Designing a minibinder against a bacterial RiboL-PSP-HEPN domain-containing protein

The surface that the binder covers on this RiboL-PSP-HEPN domain-containing protein is largely helical and joins two stretches of the chain, one near each end. It mixes hydrophobic side chains with a few charged ones. All structures and outcomes here come from computational predictions of the interface, not from measurements.

Target sequence: MFLSYLALYKILEYFYTSASESVLHQKVKAHIINPDFSHTKAKKIRDLIKIIRQFDTRLDELSALKLVLAEHFDKTELRQWIEEHETNNSPHFTEERTILNRSMRIDTSDNTIIPNIATRIYTIRNALVHNKEGEVARFVPYSGQEEVLQKEVQILLFLAEQLIIKTGKDITH

Starting binder, 75 residues: MPSYFELLLRAVKNGEDLVELYRRLRSEVERRGGHLEAFARLMENFAILVIRESEDPEARREAREILEEVEREYR

The predicted pose of the binder on its target:
């Protein structure tokens, strides 16, 4: 049995879309509660509109994914998951691999492991979205790419399940 | 602790009621303050997999019921 990479990626998308809105909400709130703010002054309203526009044009999907992962995970737990996963299975993330015509490797000792994982996930998602040929992506010259994607699915699954627990909230009740 | 996917696979293997599993796990996610809609979407993905690949007609029917329940709640 294999899971769809794009379907699991949409689960992560729920989290970074919500986080982006929360960040914007906090920025707007901070501006409004500033003692200098006045809703009757055109300059203060223009400043608020600028904040909203700057946020909208600057926060892309990859940056949002990096933010949500950095907010909820630390480097140690992600390194540990990769090391345990590869001990129980086989080396994959820590070895250089060509996946959908992109060379990729995770260095678990790297201080930027969190954004590197986000970049890997997003790169694979984009390669899959840009493919439309037949039953398989145009970047799959060998029948083994489905098996490689199932290994990539495992880290998505881990992240999604952890985020469900870590980001839970009792919003309006 | 087994992942939600591992629990589902075990239930399919053992012939357990998948709808009852979904509702029990949903209650556990709610108790822990987890994100219920994201959980439902994750379980939707698992149900689609069961429908597509399981040989057990009961498991496939129960997986379709999970999909309908998610659709009713989060459409």
């Amino acid at each position: 049995m294999f899971l769809s990479y794009l379907a699991l990626y949409k689960i992560l998308e729920y989290f970074y879309t919500s986080a982006s809105e929360s960040v914007l909400h906090q920025k707007v709130k901070a501006h409004i509660i500033n003692p200098d703010f006045s809703h009757t002054k055109a300059k203060k309203i223009r400043d608020l509109i600028k904040i909203i526009r700057q946020f909208d044009t600057r926060l892309d999907e990859l940056s949002a994914l990096k933010l949500v992962l950095a907010e909820h995970f630390d480097k140690t737990e992600l390194r540990q998951w990769i090391e345990e996963h590869e001990t129980n299975n086989s080396p994959h993330f820590t070895e250089e691999r060509t996946i959908l015509n992109r060379s990729m490797r995770i260095d678990t000792s790297d201080n930027t492991i969190i954004p590197n994982i986000a970049t890997r996930i997003y790169t694979i998602r984009n390669a899959l979205v840009h493919n439309k040929e037949g039953e398989v992506a145009r970047f799959v010259p060998y029948s083994g790419q489905e098996e490689v994607l199932q290994k990539e699915v495992q880290i998505l699954l881990f992240l999604a399940e952890q985020l469900i627990i870590k980001t839970g909230k009792d919003i309006t009740h | 602790m087994p992942s939600y996917f591992e629990l589902l696979l075990r239930a399919v293997k053992n012939g357990e009621d998948l709808v009852e599993l979904y509702r029990r796990l949903r209650s556990e996610v709610e108790r822990r303050g987890g994100h219920l809609e994201a959980f439902a979407r994750l379980m939707e993905n698992f149900a689609i997999l069961v429908i597509r690949e399981s040989e057990d007609p009961e498991a496939r029917r129960e997986a379709r019921e999970i999909l309908e329940e998610v659709e009713r709640e989060y459409r």

At the start, Y4 and F5 in the binder's first helix make backbone hydrogen bonds to the target's E161. Its loop residue H35 pairs backbone to backbone with the target's I164, and its third helix runs from the target's F15 to M1. Each round makes several replacements in the best design so far, initially this one, and is compared with it.

Would F5W+V29S+F46K make the binder better? Probably not; it looks far worse in the prediction. The binder's F5 and F46 both rest against the target's L3 and L157, while its V29 only grazes the target's I164. The variant cannot be placed reliably. A charged lysine beside two leucines is a plausible cause, though the three effects cannot be separated.

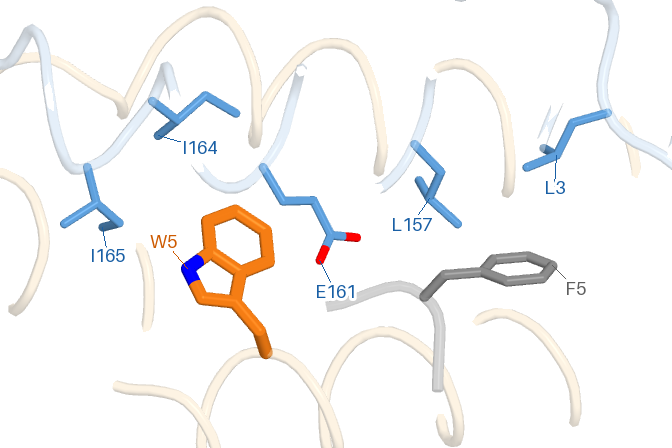
F5W, with the variant laid onto the earlier design's pose, near the target's L3, L157 and E161; old side chains are gray, new ones orange and target residues blue. These views use one predicted model apiece and draw its polar contacts as dashes; the description keeps to bonds found in a majority of the models.

Does G33Q+R41F+E53Y gain or lose affinity? It is predicted to lose a great deal. Of the three original binder residues, only E53 has a firm contact, with the target's M1. No trustworthy complex emerges, and the contacts do not explain why.

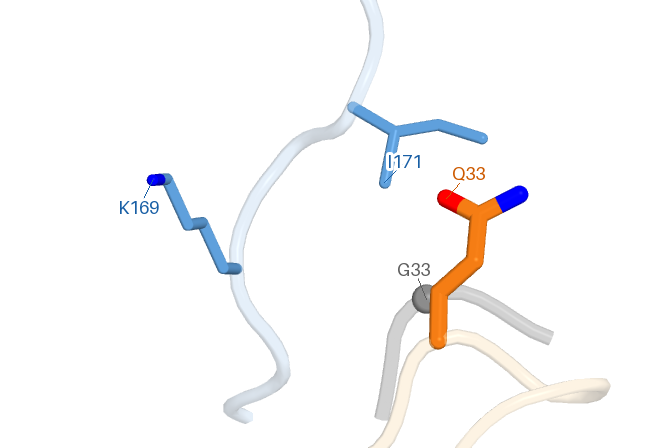
G33Q with the target's K169 and I171.

Is F39Y+N45L+E53L worth synthesizing for tighter binding? No, it is expected to bind far worse. The binder's F39 lies against the target's I164, and its N45 skims the target's A7 and I11. Tyrosine may bring a hydroxyl into a greasy spot, but the new arrangement is too uncertain to tell.

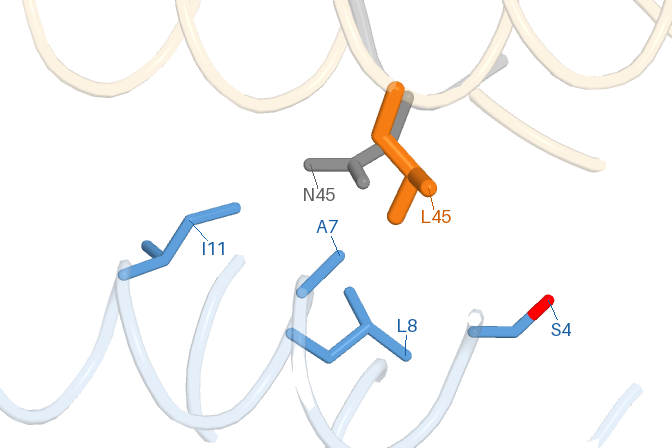
N45L with the target's S4, A7, L8 and I11.

How does R41W+L42M+E53M affect the bound state? The modelled bound state is strongly destabilised. Beforehand, the binder's L42 leans on the target's E161 and I164, and its R41 just reaches the target's I11. Afterwards there is no dependable placement, so no single replacement can be blamed.

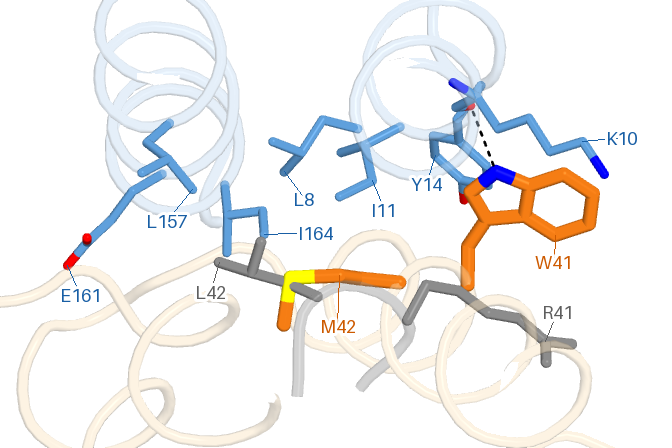
L42M and R41W with the target's I11, Y14, E161 and I164.

Does R32M+A38D+R41Y compromise binding? Yes, severely, according to the prediction. The binder's R32 meets the target's I165 and its A38 meets the target's F15. The variant finds no convincing fit, perhaps because aspartate is costly to shield from water beside a phenyl ring.

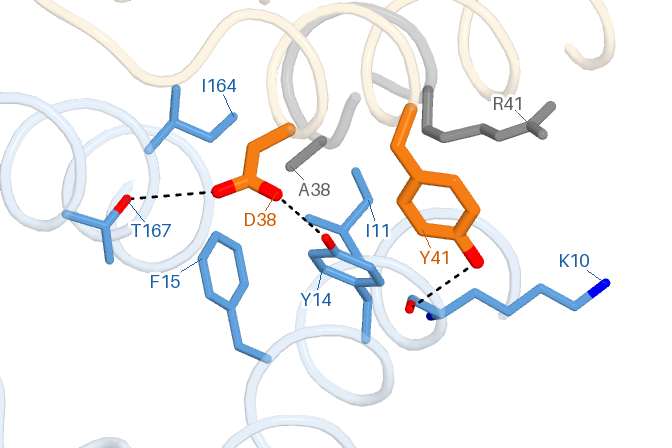
A38D and R41Y with the target's I11, Y14 and F15.

What is the verdict on E37R+F46I+E53L? Unfavorable: much weaker predicted binding. None of the new side chains keeps a consistent contact, so the binder loses position 46's hold on the target's L3 and L157 and position 53's on M1. Its A38 and L42 pick up the target's I164 and I11, apparently too little to compensate.

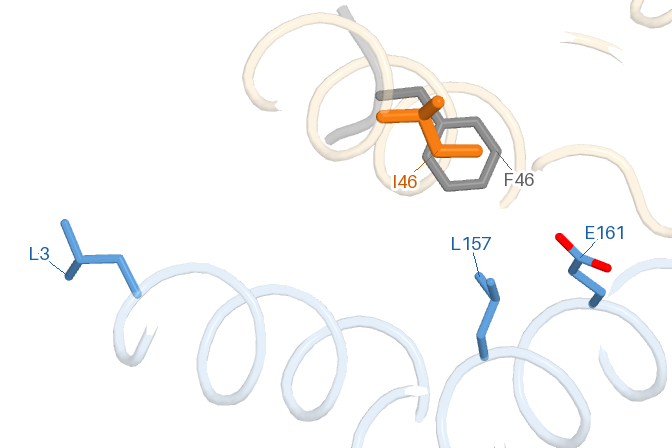
F46I with the target's L3, L157 and E161.

Would G34Y+E37I+S54E improve the binder? Probably not; the computed result is far worse. All three original residues touch the target only lightly, yet the variant's position becomes uncertain. The binder's G34 sits in a loop near the target's I164 and I165, but the contacts identify no cause.

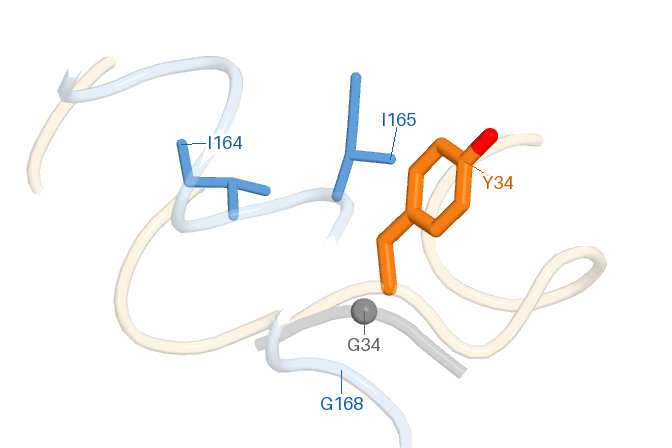
G34Y with the target's I164, I165 and G168.

Does affinity rise or fall with F5E+H35I+R41L? Predicted affinity falls sharply. The binder's I35 keeps the backbone bond to the target's I164, and both I35 and L41 reach the target's Y14. However, the binder's E5 gives up the target's L3, and its F46 leaves both L3 and L157. An acid probably suits this leucine patch poorly.

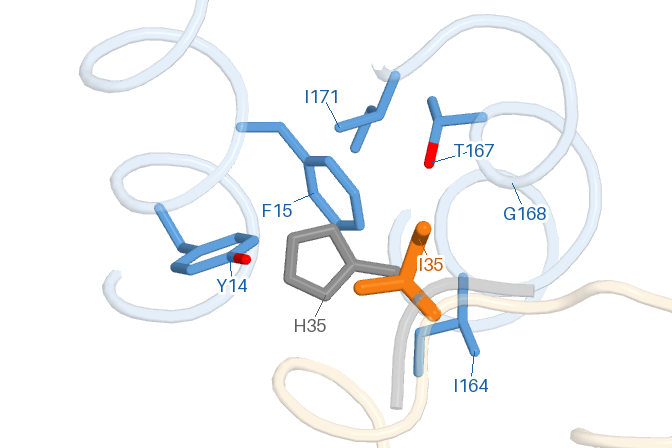
H35I with the target's Y14, F15, I164 and T167.

Is Y4L+F5Y+E53D worth making? No, predicted binding is much weaker. The binder's L4 keeps the backbone bond to the target's E161, but Y5 loses its own and trades the target's L3 for Q154. The shorter D53 scarcely reaches the target's M1, and the binder's F46 disengages. These losses may add up.

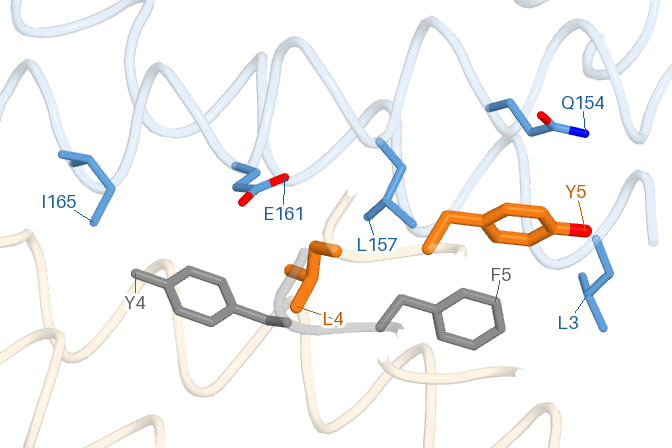
F5Y and Y4L with the target's L3, Q154, L157 and E161.

What does Y4E+A38D+F46I do to the bound state? It is predicted to destabilise it greatly, leaving no credible complex. The binder's Y4 rests on the target's E161, which a glutamate could repel, and aspartate again replaces the alanine facing the target's F15. Both explanations are inferences from the earlier structure.

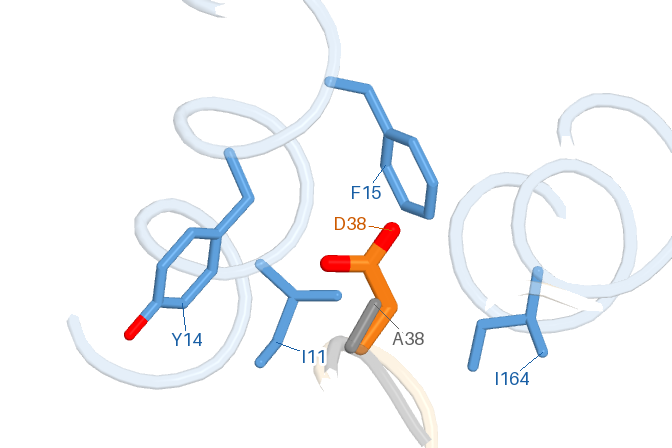
A38D, with the variant laid onto the earlier design's pose, near the target's Y14, F15 and I164.

Does S3G+F5I+A38F weaken binding? No, predicted binding roughly matches the best design so far, which stays in place. The binder's I5 preserves the contacts of F5, and its F38 reaches the target's Y14 as well as F15. Meanwhile the binder's H35 and F46 lose contacts, so gains and losses may cancel. Position 38 appears to have room for a ring.

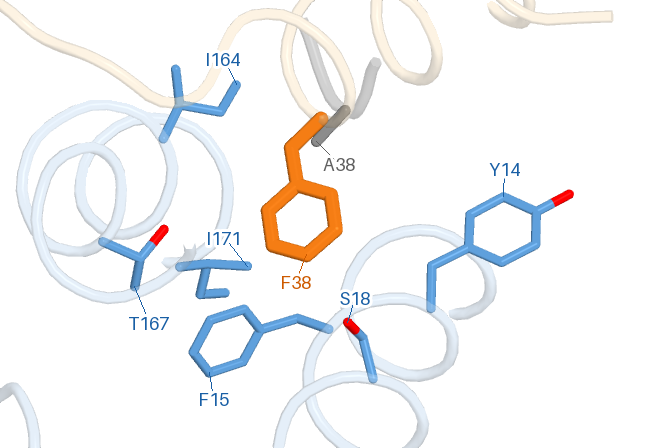
A38F with the target's Y14, F15 and I164.

What is the binding verdict on Y4W+F5A+R41F? Favorable: stronger predicted binding, and all three replacements are carried forward. The binder's W4 keeps the backbone bond to the target's E161 and spreads its larger ring onto I164 and I165. Where arginine only brushed the target's I11, F41 lies across K10, I11 and Y14. The small A5 retains only the target's L157. The added hydrophobic cover probably outweighs that loss, although R41F also appeared in a much poorer combination.

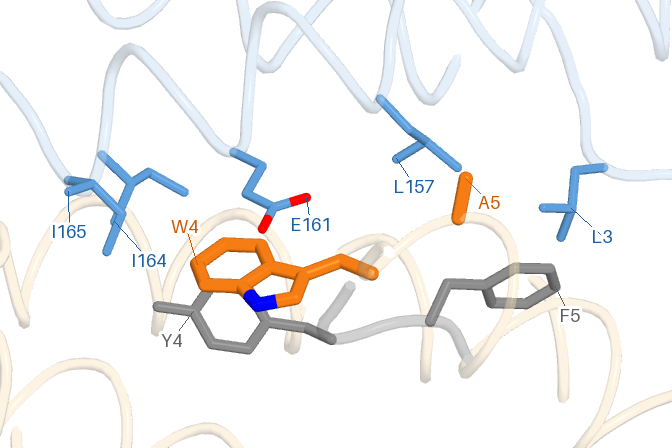
Y4W and F5A with the target's L157, E161, I164 and I165.

Would W4F+G34R+A38I make this binder better? Probably not; it is predicted to be far worse. The changes remove the tryptophan covering the target's I164 and I165 and put a branched side chain where alanine meets the target's Y14 and F15. Crowding is possible, but the variant is too poorly located to show it.

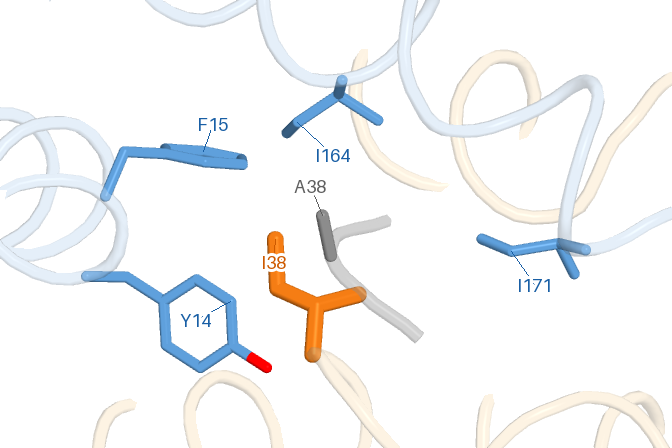
A38I with the target's Y14, F15 and I164.

Does A5W+H35N+L42M lose or gain affinity? It gains predicted affinity, becoming the best design so far. The binder shifts, and its W5 hydrogen-bonds to the target's S4 while touching A7, L8 and L157. Its N35 keeps the backbone bond to the target's I164 and adds bonds to the side chain and backbone of T167, a good polar match for an amide. M42 keeps leucine's partners, and the binder's E6 now bonds to the target's Q154. W5 and M42 each appeared in much poorer variants, so their surroundings seem to matter.

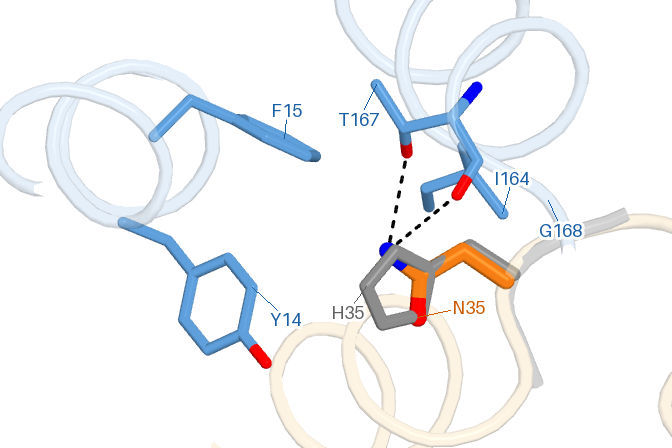
H35N with the target's I164, T167 and G168.

Is G34I+E37M+E53M worth synthesizing for a tighter hold? Probably not; predicted binding looks unchanged, and it is not kept. The binder's I34 settles against the target's I164 and I165, but M37 stays peripheral and M53 lets go of the target's L3. The binder's W5 swaps its bond to the target's S4 for a backbone bond to E161, in what looks like an even trade overall.

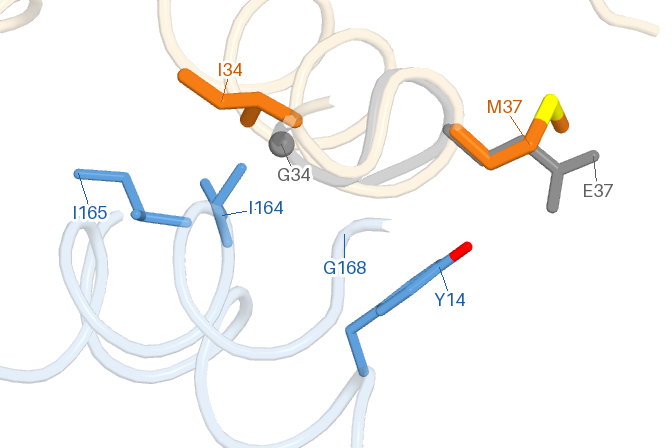
G34I and E37M with the target's Y14, I164 and I165.

How does W4Y+G33N+N45R affect the bound state? Its computed stability is about the same, so the best design so far stands. The binder's Y4 lacks tryptophan's reach to the target's I164 and I165, and R45 brings a like charge near the target's K10. A new salt bridge from the binder's R32 to the target's E161 may offset these costs.

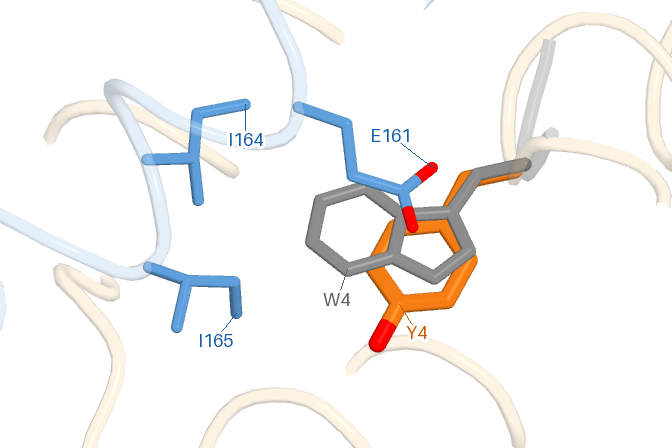
W4Y with the target's E161, I164 and I165.

Does W5F+N35D+F41R compromise binding? Yes, heavily, in the prediction. The binder shifts, and its F5, lacking tryptophan's ring NH, loses the bond to the target's S4. D35 still bonds to the side chain of the target's T167 but not its backbone, plausibly because aspartate has no side-chain donor. R41 keeps only the target's Y14, and the binder's E6 disengages.

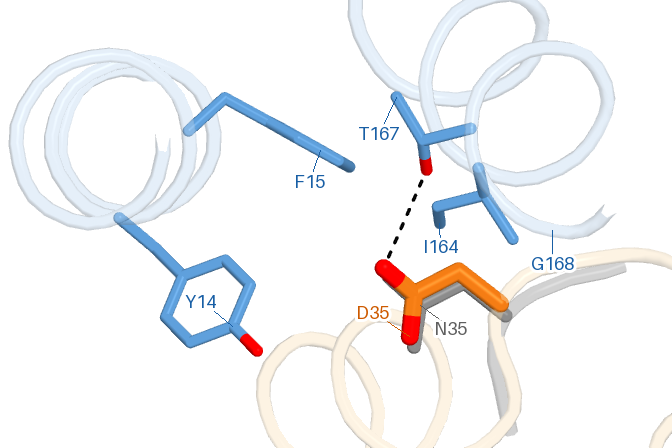
N35D with the target's I164, T167 and G168.

What is the verdict on N35Y+E37I+L49F? Unfavorable: far weaker modelled binding. The binder's Y35 touches more of the target, including Y14 and F15, but forfeits both bonds to T167. Its F49 exchanges the target's L3 for M1 and F2, and its W5 leaves the target's S4 and A7. I37 now rests on the target's Y14, yet the wider contact does not seem to repay the lost hydrogen bonds.

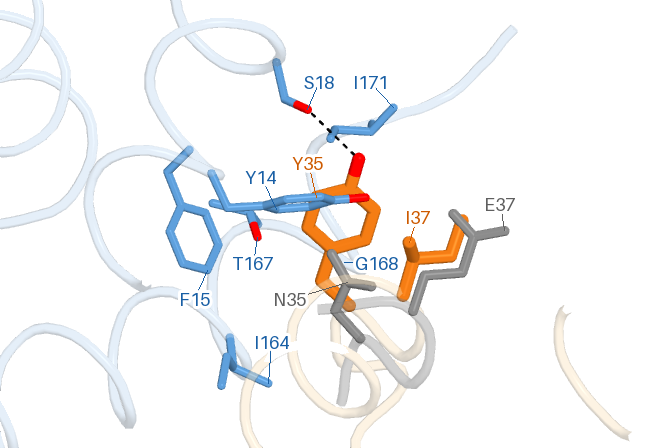
N35Y and E37I with the target's Y14, F15, I164 and T167.

The overall best design differs from the start by Y4W+F5W+H35N+R41F+L42M. Its interface is modelled with confidence, and its predicted binding is far better than the start's.

Final sequence: MPSWWELLLRAVKNGEDLVELYRRLRSEVERRGGNLEAFAFMMENFAILVIRESEDPEARREAREILEEVEREYR

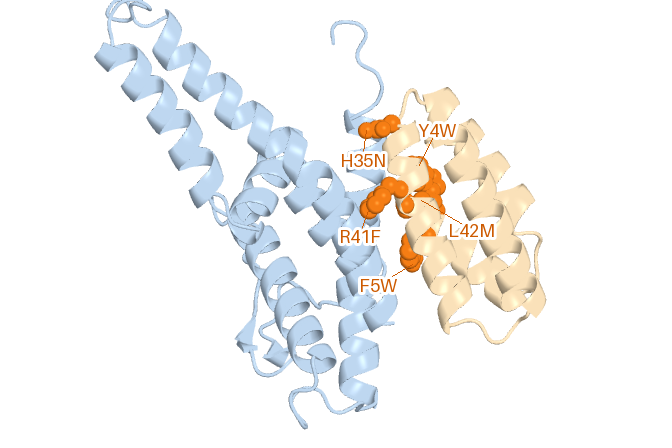
The whole final complex, with the target pale blue, the binder pale orange and side chains that differ from the start as orange spheres.

The predictions favor hydrophobic cover secured by well-placed hydrogen bonds, though no replacement was tried alone. At binder position 4 they favor an aromatic, with a backbone bond to the target's E161; tryptophan reaches further, although a tyrosine variant does about as well. At position 5 they favor tryptophan between the target's S4, L8 and L157, with the binder's E6 bonding to the target's Q154. At 35 they favor asparagine, which holds the target's I164 and T167. Phenylalanine at 41 and methionine at 42 cover the area around the target's I11, and leucine at 49 meets the target's L3.

The predictions argue against combinations that put acids at binder positions 4, 5 or 38, or that give up the bonds from position 35 to the target's T167. They also favor leaving the binder's F46 alone: it has no firm target contact in the final design, but every variant replacing it fares far worse.